# A nanobody against a Streptomyces acyl carrier protein

The site on this putative acyl carrier protein from Streptomyces posed a problem of mixed chemistry. Its helices and nearby loops set glutamates and arginines among leucines and aromatic rings, so a binder had to cover nonpolar surface without stranding charged groups away from water. All structures and binding effects described here were computed, and none was measured.

Target sequence: MSTFTLDDLRTMLREGAGVDDSVDLDVPILDTPFSSLGYDSLAMLEIAARIEQQLGVHVPDELVERLTTPRAVLEYVGRHLAEVA

Starting nanobody: QVQLQESGGGLVQAGGSLRLSCAASGSTVSSYVMDWDRQAPGKQRELVATIYTTGITFYADSVKGRFTISRDNAKNTVYLQMNSLKPEDTAVYYCNAARVGERGPSADYWGQGTQVTVSS

The predicted pose of the binder on its target:
């Protein structure tokens, strides 16, 4: 059984969609909307694709816009990752 | 700190319906990932349905299309509407409230369970 942490998500954000120079992902961001971190809907679709590719957790496109904070992503991925494993 | 009380279980004929309630006190249900789990005698507890803090819902394949999880924030209560019940749905149903932090689950509360028995 694997665990998906905020640090894992930080890594995906940096490696996938990248990080704006004005944004610091290492501060408390668990409840900060992704839009406030500089990620638009296209960036979040890319992150969802990486989650599926790397973790095997399917994230339907219509759900992506509702996973607006890192906490929401961790909740969804964590629940479904336990079921896949 | 969070207390959960299930109700609404009972005996029902196959094909029938029940609505389970999970009343919460000590905190607001919308701040937690709320699950219904079930456990039949001699079996492992299994997830039935989830409602996430965002309102997104998810269902086990065995109940998809028959069960609906919902949340009433005014009553601080989560429901499980169970339709088209089958004998294999017979189990004790548990309500769970969970919070996810940076490193995984950071809070986890369970109710005492309510028995659902579906006769053939």
């Amino acid at each position: 059984m694997s665990t998906f942490t905020l640090d894992d998500l930080r890594t995906m954000l940096r490696e996938g969609a990248g990080v704006d120079d004005s944004v610091d992902l290492d501060v408390p961001i668990l409840d900060t909307p992704f839009s406030s971190l500089g990620y638009d809907s296209l960036a979040m679709l890319e992150i969802a694709a990486r989650i599926e590719q790397q973790l095997g957790v399917h994230v339907p496109d219509e759900l992506v816009e509702r996973l607006t904070t890192p906490r929401a992503v961790l909740e969804y991925v964590g629940r479904h990752l336990a079921e896949v494993a | 700190q969070v207390q959960l009380q299930e109700s609404g279980g009972g005996l029902v004929q196959a094909g029938g319906s029940l609505r389970l309630s999970c009343a919460a006190s000590g905190s607001t249900v919308s701040s937690y990932v709320m699950d219904w789990d079930r456990q039949a005698p001699g079996k492992q507890r299994e997830l039935v349905a989830t409602i996430y803090t965002t309102g997104i819902t998810f269902y086990a394949d065995s109940v998809k299309g028959r069960f609906t999880i919902s949340r009433d924030n005014a009553k601080n209560t989560v429901y499980l509407q169970m339709n088209s019940l089958k004998p294999e749905d017979t189990a004790v149903y548990y309500c769970n409230a969970a919070r996810v932090g940076e490193r995984g689950p950071s809070a986890d509360y369970w109710g005492q369970g309510t028995q659902v028995t579906v006769s053939s």

Numbering runs sequentially along each chain rather than following an antibody scheme. Every replacement was made in the binder, and each variant was compared with the reference, the best design up to that point.

## Around target R79 and E75

In essence, A98L pushed predicted binding upward. The CDR3 alanine had no consistent partner, whereas leucine lay against target R79, plausibly covering the nonpolar stem of that arginine. The pose also shifted, bringing binder D35 against R79 and taking binder Y52 off it, so the benefit may not have been purely local. A98L entered the reference.

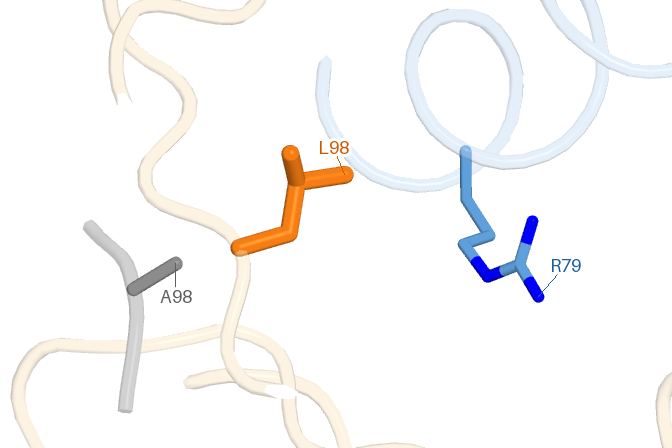
A98L beside target R79, with the old side chain in gray, the new one in orange and target residues in blue. Throughout, dashed lines are the polar contacts of just the one model drawn; only those that persist from model to model count as bonds in the text.

The model suggested that D35Y severely hindered recognition of the target. In CDR1, the aspartate had rested against target R79 and formed a salt bridge with it; with tyrosine, no reliable complex emerged. Exchanging a compact countercharge for a large neutral ring probably cost both the charge pairing and the fit.

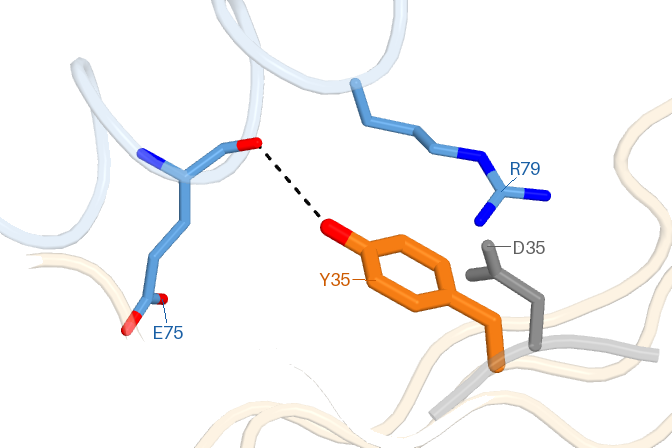
D35Y with target E75 and R79.

For Y52L together with R103Y, the computed binding verdict was a large improvement. In CDR2, tyrosine 52 had lain against target E75 and Y76, while leucine sat against A72 and E75. Binder position 103, in CDR3, only grazed target T3 and T5 before and after. A better fit of the smaller leucine against the helix was a plausible explanation, although the replacements were not separated. Both were carried forward.

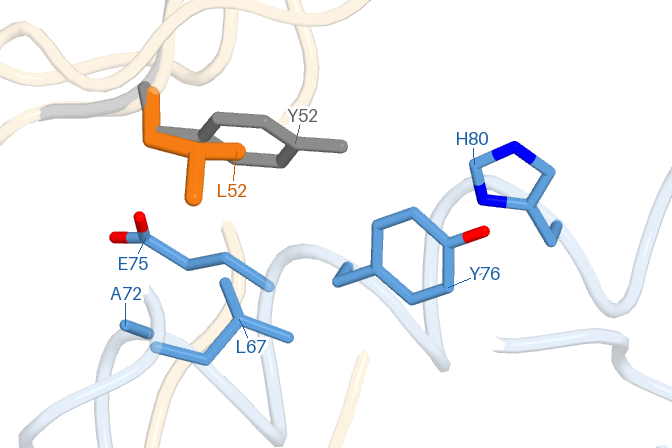
Y52L with target L67, A72, E75, Y76 and H80.

## CDR2, CDR1 and the edge of CDR3

When F58K and G104F were introduced, predicted binding weakened sharply. The CDR2 phenylalanine had covered target L63, Y76 and H80, and lysine traded that patch for a salt bridge with target E83. The new CDR3 phenylalanine found no lasting contact where glycine had brushed target F4 and T5. The pose moved, and binder D37 lost its salt bridge to target R79. The new charge pair apparently could not offset these losses.

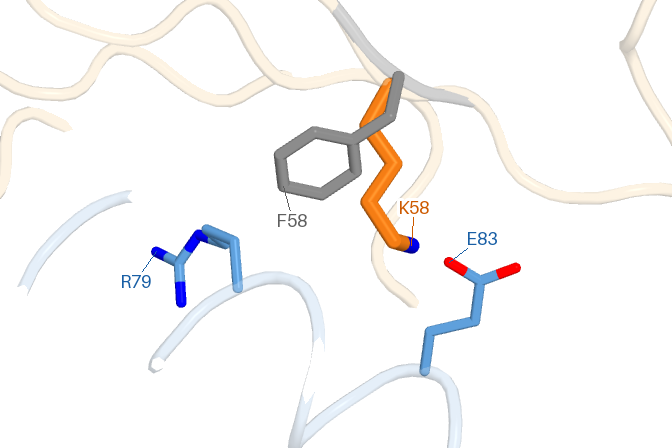
F58K with target R79 and E83, the old binder overlaid on the new pose.

For the Y103H variant, the modelled strength of binding persisted. Tyrosine had only skimmed target T3 and T5, and histidine made a backbone hydrogen bond with T3. That bond brought no clear benefit, perhaps because water competes well at the rim of an interface. The reference kept tyrosine.

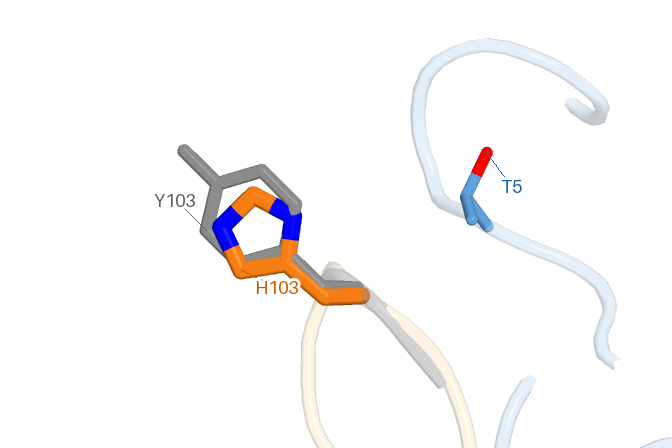
Y103H with target T5.

Next came V33H, which worsened predicted binding drastically. The CDR1 valine had sat against target E75, but histidine left the model unable to place the binder with confidence. A larger, polar ring may have been hard to accommodate so close to the helix.

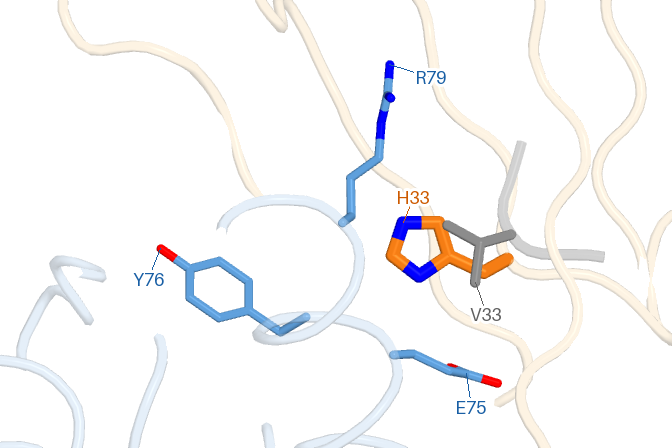
V33H with target E75, Y76 and R79.

Taken together, F58N and L98W pushed computed binding downward. Asparagine 58 hydrogen-bonded to target E83 instead of covering L63, Y76 and H80, while tryptophan 98 stayed on target R79 as leucine had. The pose shifted, and binder D35 and D37 both lost hold of R79. As with lysine, a polar contact seemed a poor substitute for the ring at 58, though the bulky tryptophan could also have contributed.

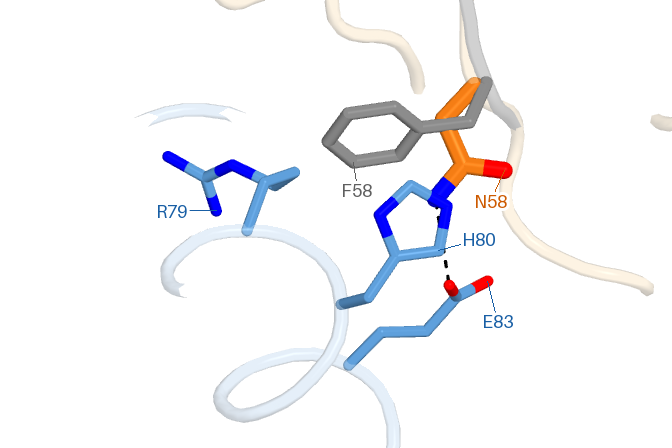
F58N with target R79, H80 and E83, the old binder overlaid on the new pose.

The model indicated that V33L with L52S greatly hindered recognition. Leucine 33 kept valine's contact with target E75, but serine 52 gave up target A72 and scarcely reached E75. The binder moved, again separating its D35 and D37 from target R79. Lost nonpolar coverage at 52, extra bulk at 33 or both could have been responsible.

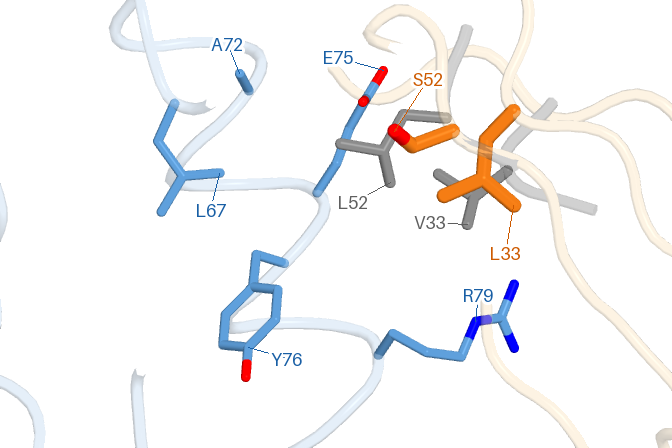
L52S and V33L with target L67, A72, E75, Y76 and R79.

## The loops along the target surface

For I56V, T57S and V100A combined, the predicted verdict was much worse binding. In CDR2, valine 56 stayed on target R66, but serine 57 lost threonine's backbone hydrogen bond to it. In CDR3, alanine 100 remained against target L74 and E75 and added backbone hydrogen bonds to R71 and E75. Binder T53, however, lost its packing and hydrogen bonds to E75. Trimming three side chains seemed to have loosened the CDR2 attachment, with no single cause identifiable.

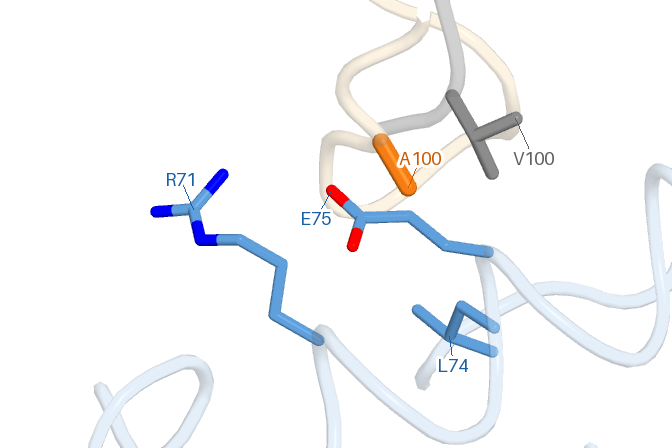
V100A with target R71, L74 and E75.

With V33R, L98E and E102I introduced, expected binding weakened greatly, and no dependable pose was found. Binder V33 and L98 had supplied nonpolar contacts to target E75 and R79, while E102 in CDR3 had lain against target L6 and paired with its backbone. Arginine facing glutamate, and the reverse, looks complementary, but burying charges is costly unless their geometry is good. That cost, or disturbance at 102, may have explained the result.

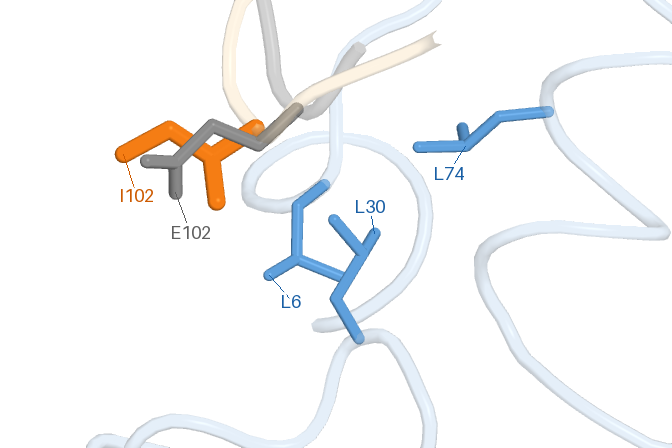
E102I with target L6, L30 and L74.

For the variant carrying I56N, F58Y and Y103S, predicted binding strength shrank steeply. Isoleucine 56 had rested on target R66, phenylalanine 58 on L63, Y76 and H80, and tyrosine 103 lightly on T3 and T5. The variant had no trustworthy pose. All three replacements added polarity or removed nonpolar surface, but their effects could not be untangled here.

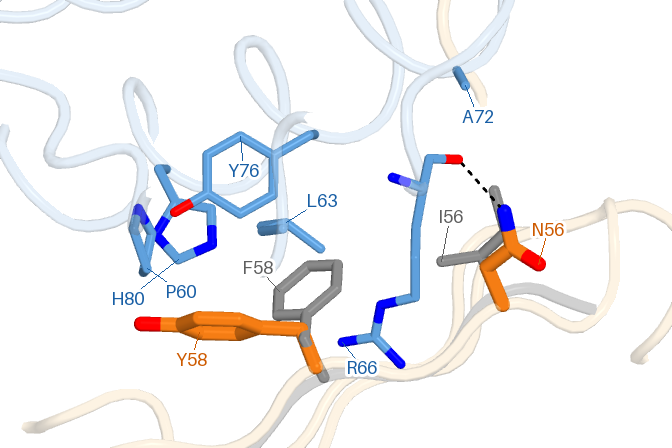
F58Y and I56N with target P60, L63, R66, A72, Y76 and H80.

Then came Y103N, which tended to leave modelled binding alone. Asparagine grazed target T3 and T5 just as tyrosine had, and binder E102 picked up a contact with target L30. Together with the histidine result, this suggested that position 103 asked little of its side chain. The reference was unchanged.

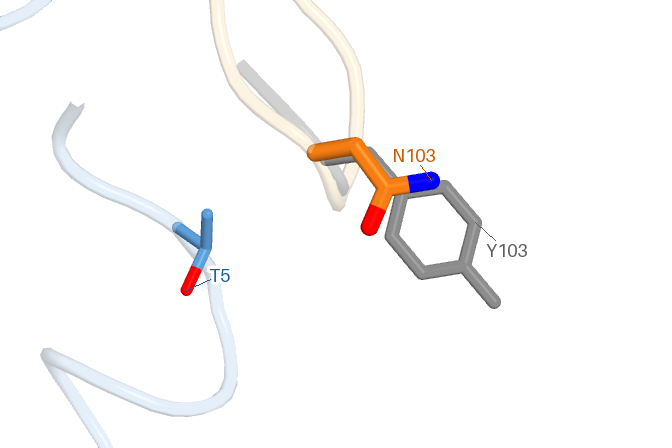
Y103N with target T5.

## Binder positions 54 to 58 and 101

On its own, F58Y pushed predicted binding upward. Tyrosine covered the same target residues as phenylalanine, L63, Y76 and H80, so packing partners did not explain the gain. Its hydroxyl may have suited the polar edge near H80 while the ring preserved coverage. This also pointed to I56N or Y103S as the likelier trouble in the earlier triple variant. F58Y joined the reference.

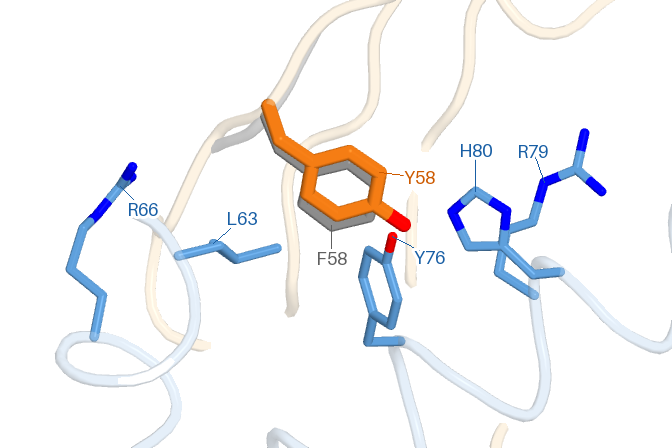
F58Y with target L63, R66, Y76, R79 and H80.

According to the model, G101Y strongly hindered recognition. The CDR3 glycine had been in slight contact with target L74, and tyrosine merely brushed L6 and L30. Binder E102 gained a salt bridge to target R10 but lost its backbone pairing with L6. The hydrogen bond from binder T57 to target R66 and the salt bridge from binder K64 to target E62 also disappeared. The large ring probably displaced the loop without earning much contact itself.

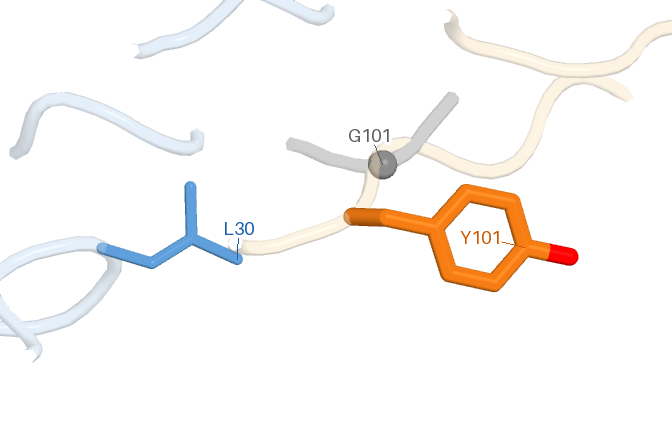
G101Y with target L30.

For T54D, I56V and G101T together, the computed verdict was improved binding. In CDR2, aspartate 54 came lightly against target A72 where threonine had no regular partner, and valine 56 kept target R66 while giving up L67. Threonine 101 grazed target L74 as glycine had. These small changes did not account for the gain, though they suggested that valine at 56 and a modest side chain at 101 were tolerated. All three were carried forward.

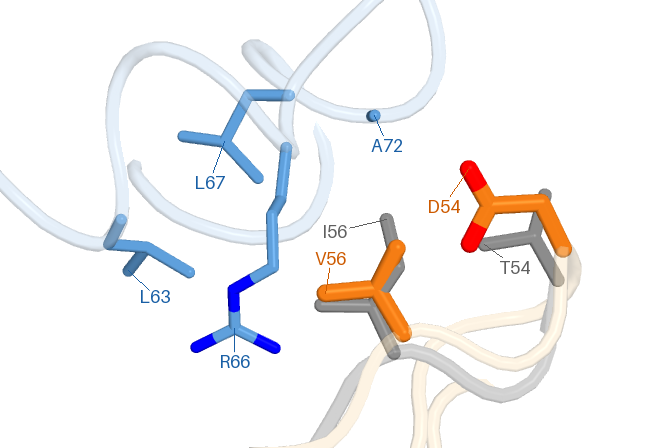
I56V and T54D with target L63, R66, L67 and A72.

## Facing target A72, E75 and G78

When L52Y, L98A and Y103R restored three starting residues, predicted binding weakened substantially. Tyrosine 52 lay on target E75 and Y76 instead of A72, alanine 98 lost target R79, and arginine 103 remained marginal at T3 and T5. Binder Y58 also lost its contact with target L63 and a hydrogen bond it had been making to H80. This fitted the view that the two leucines helped seat the wider interface, although arginine's share was not isolated.

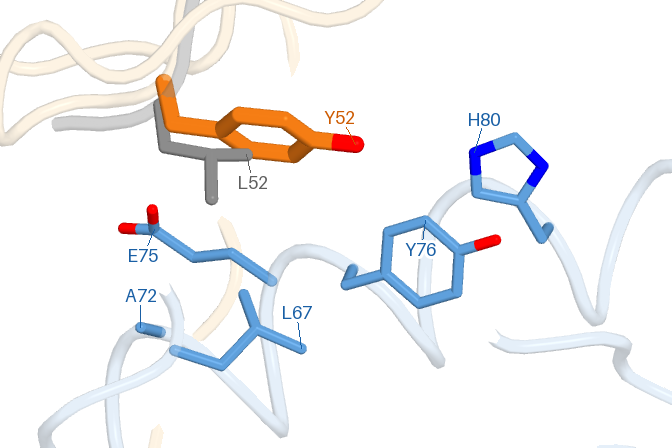
L52Y with target L67, A72, E75, Y76 and H80.

For the V33G variant, modelled binding strength shrank. Glycine made a backbone hydrogen bond with target R79 but lost valine's packing on E75. The salt bridge from binder D37 to R79 and the hydrogen bond from binder Y58 to target H80 were also lost. Since histidine had fared poorly too, valine seemed to fill a space of limited size.

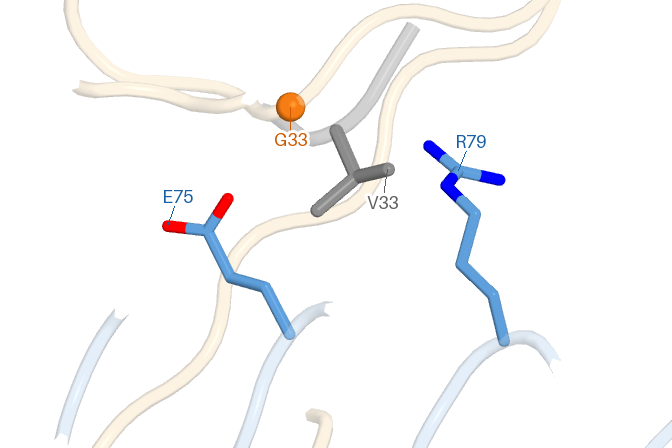
V33G with target E75 and R79.

Another variant combined L52S, T101I and P105A, which worsened predicted binding severely. Leucine 52 had rested on target A72, while in CDR3 threonine 101 had skimmed L74 and proline 105 had sat against G78. No credible pose remained. Serine at 52 had now featured in two large setbacks, but added bulk at 101 or lost proline rigidity could equally have mattered.

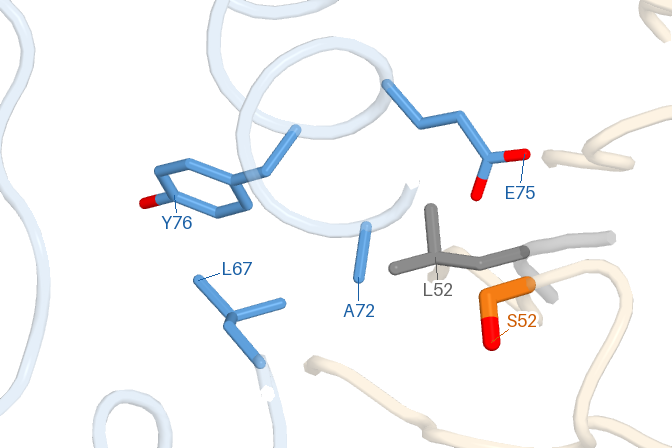
L52S with target L67, A72, E75 and Y76.

Jointly, V33Y and P105H pushed computed binding far downward. Tyrosine 33 kept target E75 and reached R79 as well, but binder T53 no longer lay against E75. Histidine 105 had no stable partner, forfeiting proline's contact with target G78. Crowding at 33 and a less constrained CDR3 were both plausible causes.

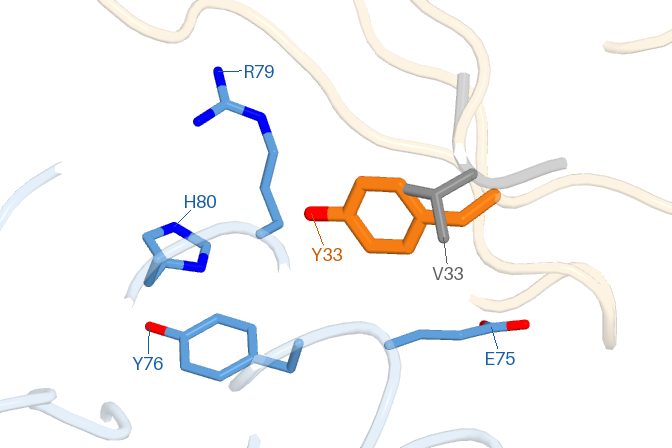
V33Y with target E75, Y76, R79 and H80.

## The interface as a whole

The best design carried Y52L, T54D, I56V, F58Y, A98L, G101T and R103Y. It had a confidently modelled interface and was predicted to bind far better than the starting nanobody.

Final sequence: QVQLQESGGGLVQAGGSLRLSCAASGSTVSSYVMDWDRQAPGKQRELVATILTDGVTYYADSVKGRFTISRDNAKNTVYLQMNSLKPEDTAVYYCNALRVTEYGPSADYWGQGTQVTVSS

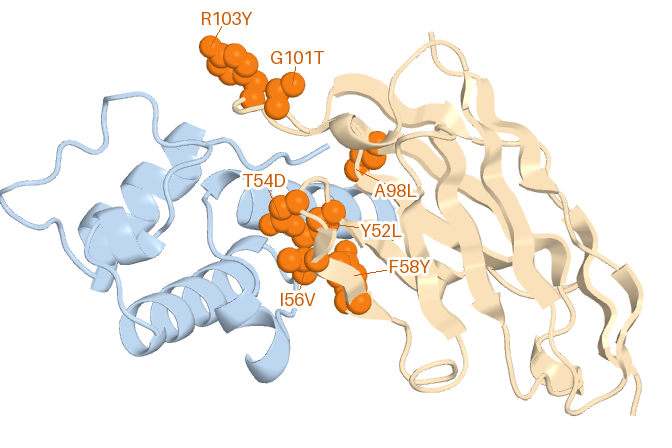
The final complex, with the target in pale blue, the binder in pale orange and side chains that differ from the start as orange spheres.

The predictions favored a binder organized around target E75 and R79. Against E75, that meant a compact valine at 33, hydrogen bonds from T53 and packing from V100. Against R79, it meant leucine at 98 and salt bridges from D35 and D37. The best design also placed leucine 52 on target A72 and an aromatic ring at 58, preferably tyrosine, across L63, Y76 and H80.

Further out, the favored arrangement kept binder V56 and T57 on target R66, K64 paired with target E62, P105 on target G78, and the E102 backbone bonded to target L6. Binder position 103 accepted tyrosine, histidine or asparagine about equally.

The predictions argued against histidine or glycine at 33 and tyrosine at 35 or 101. Less conclusively, because other replacements came with them, they disfavored other large residues at 33, serine at 52, lysine or asparagine at 58, and removal of proline 105. New hydrogen bonds or salt bridges did not rescue variants that gave up established packing and polar contacts.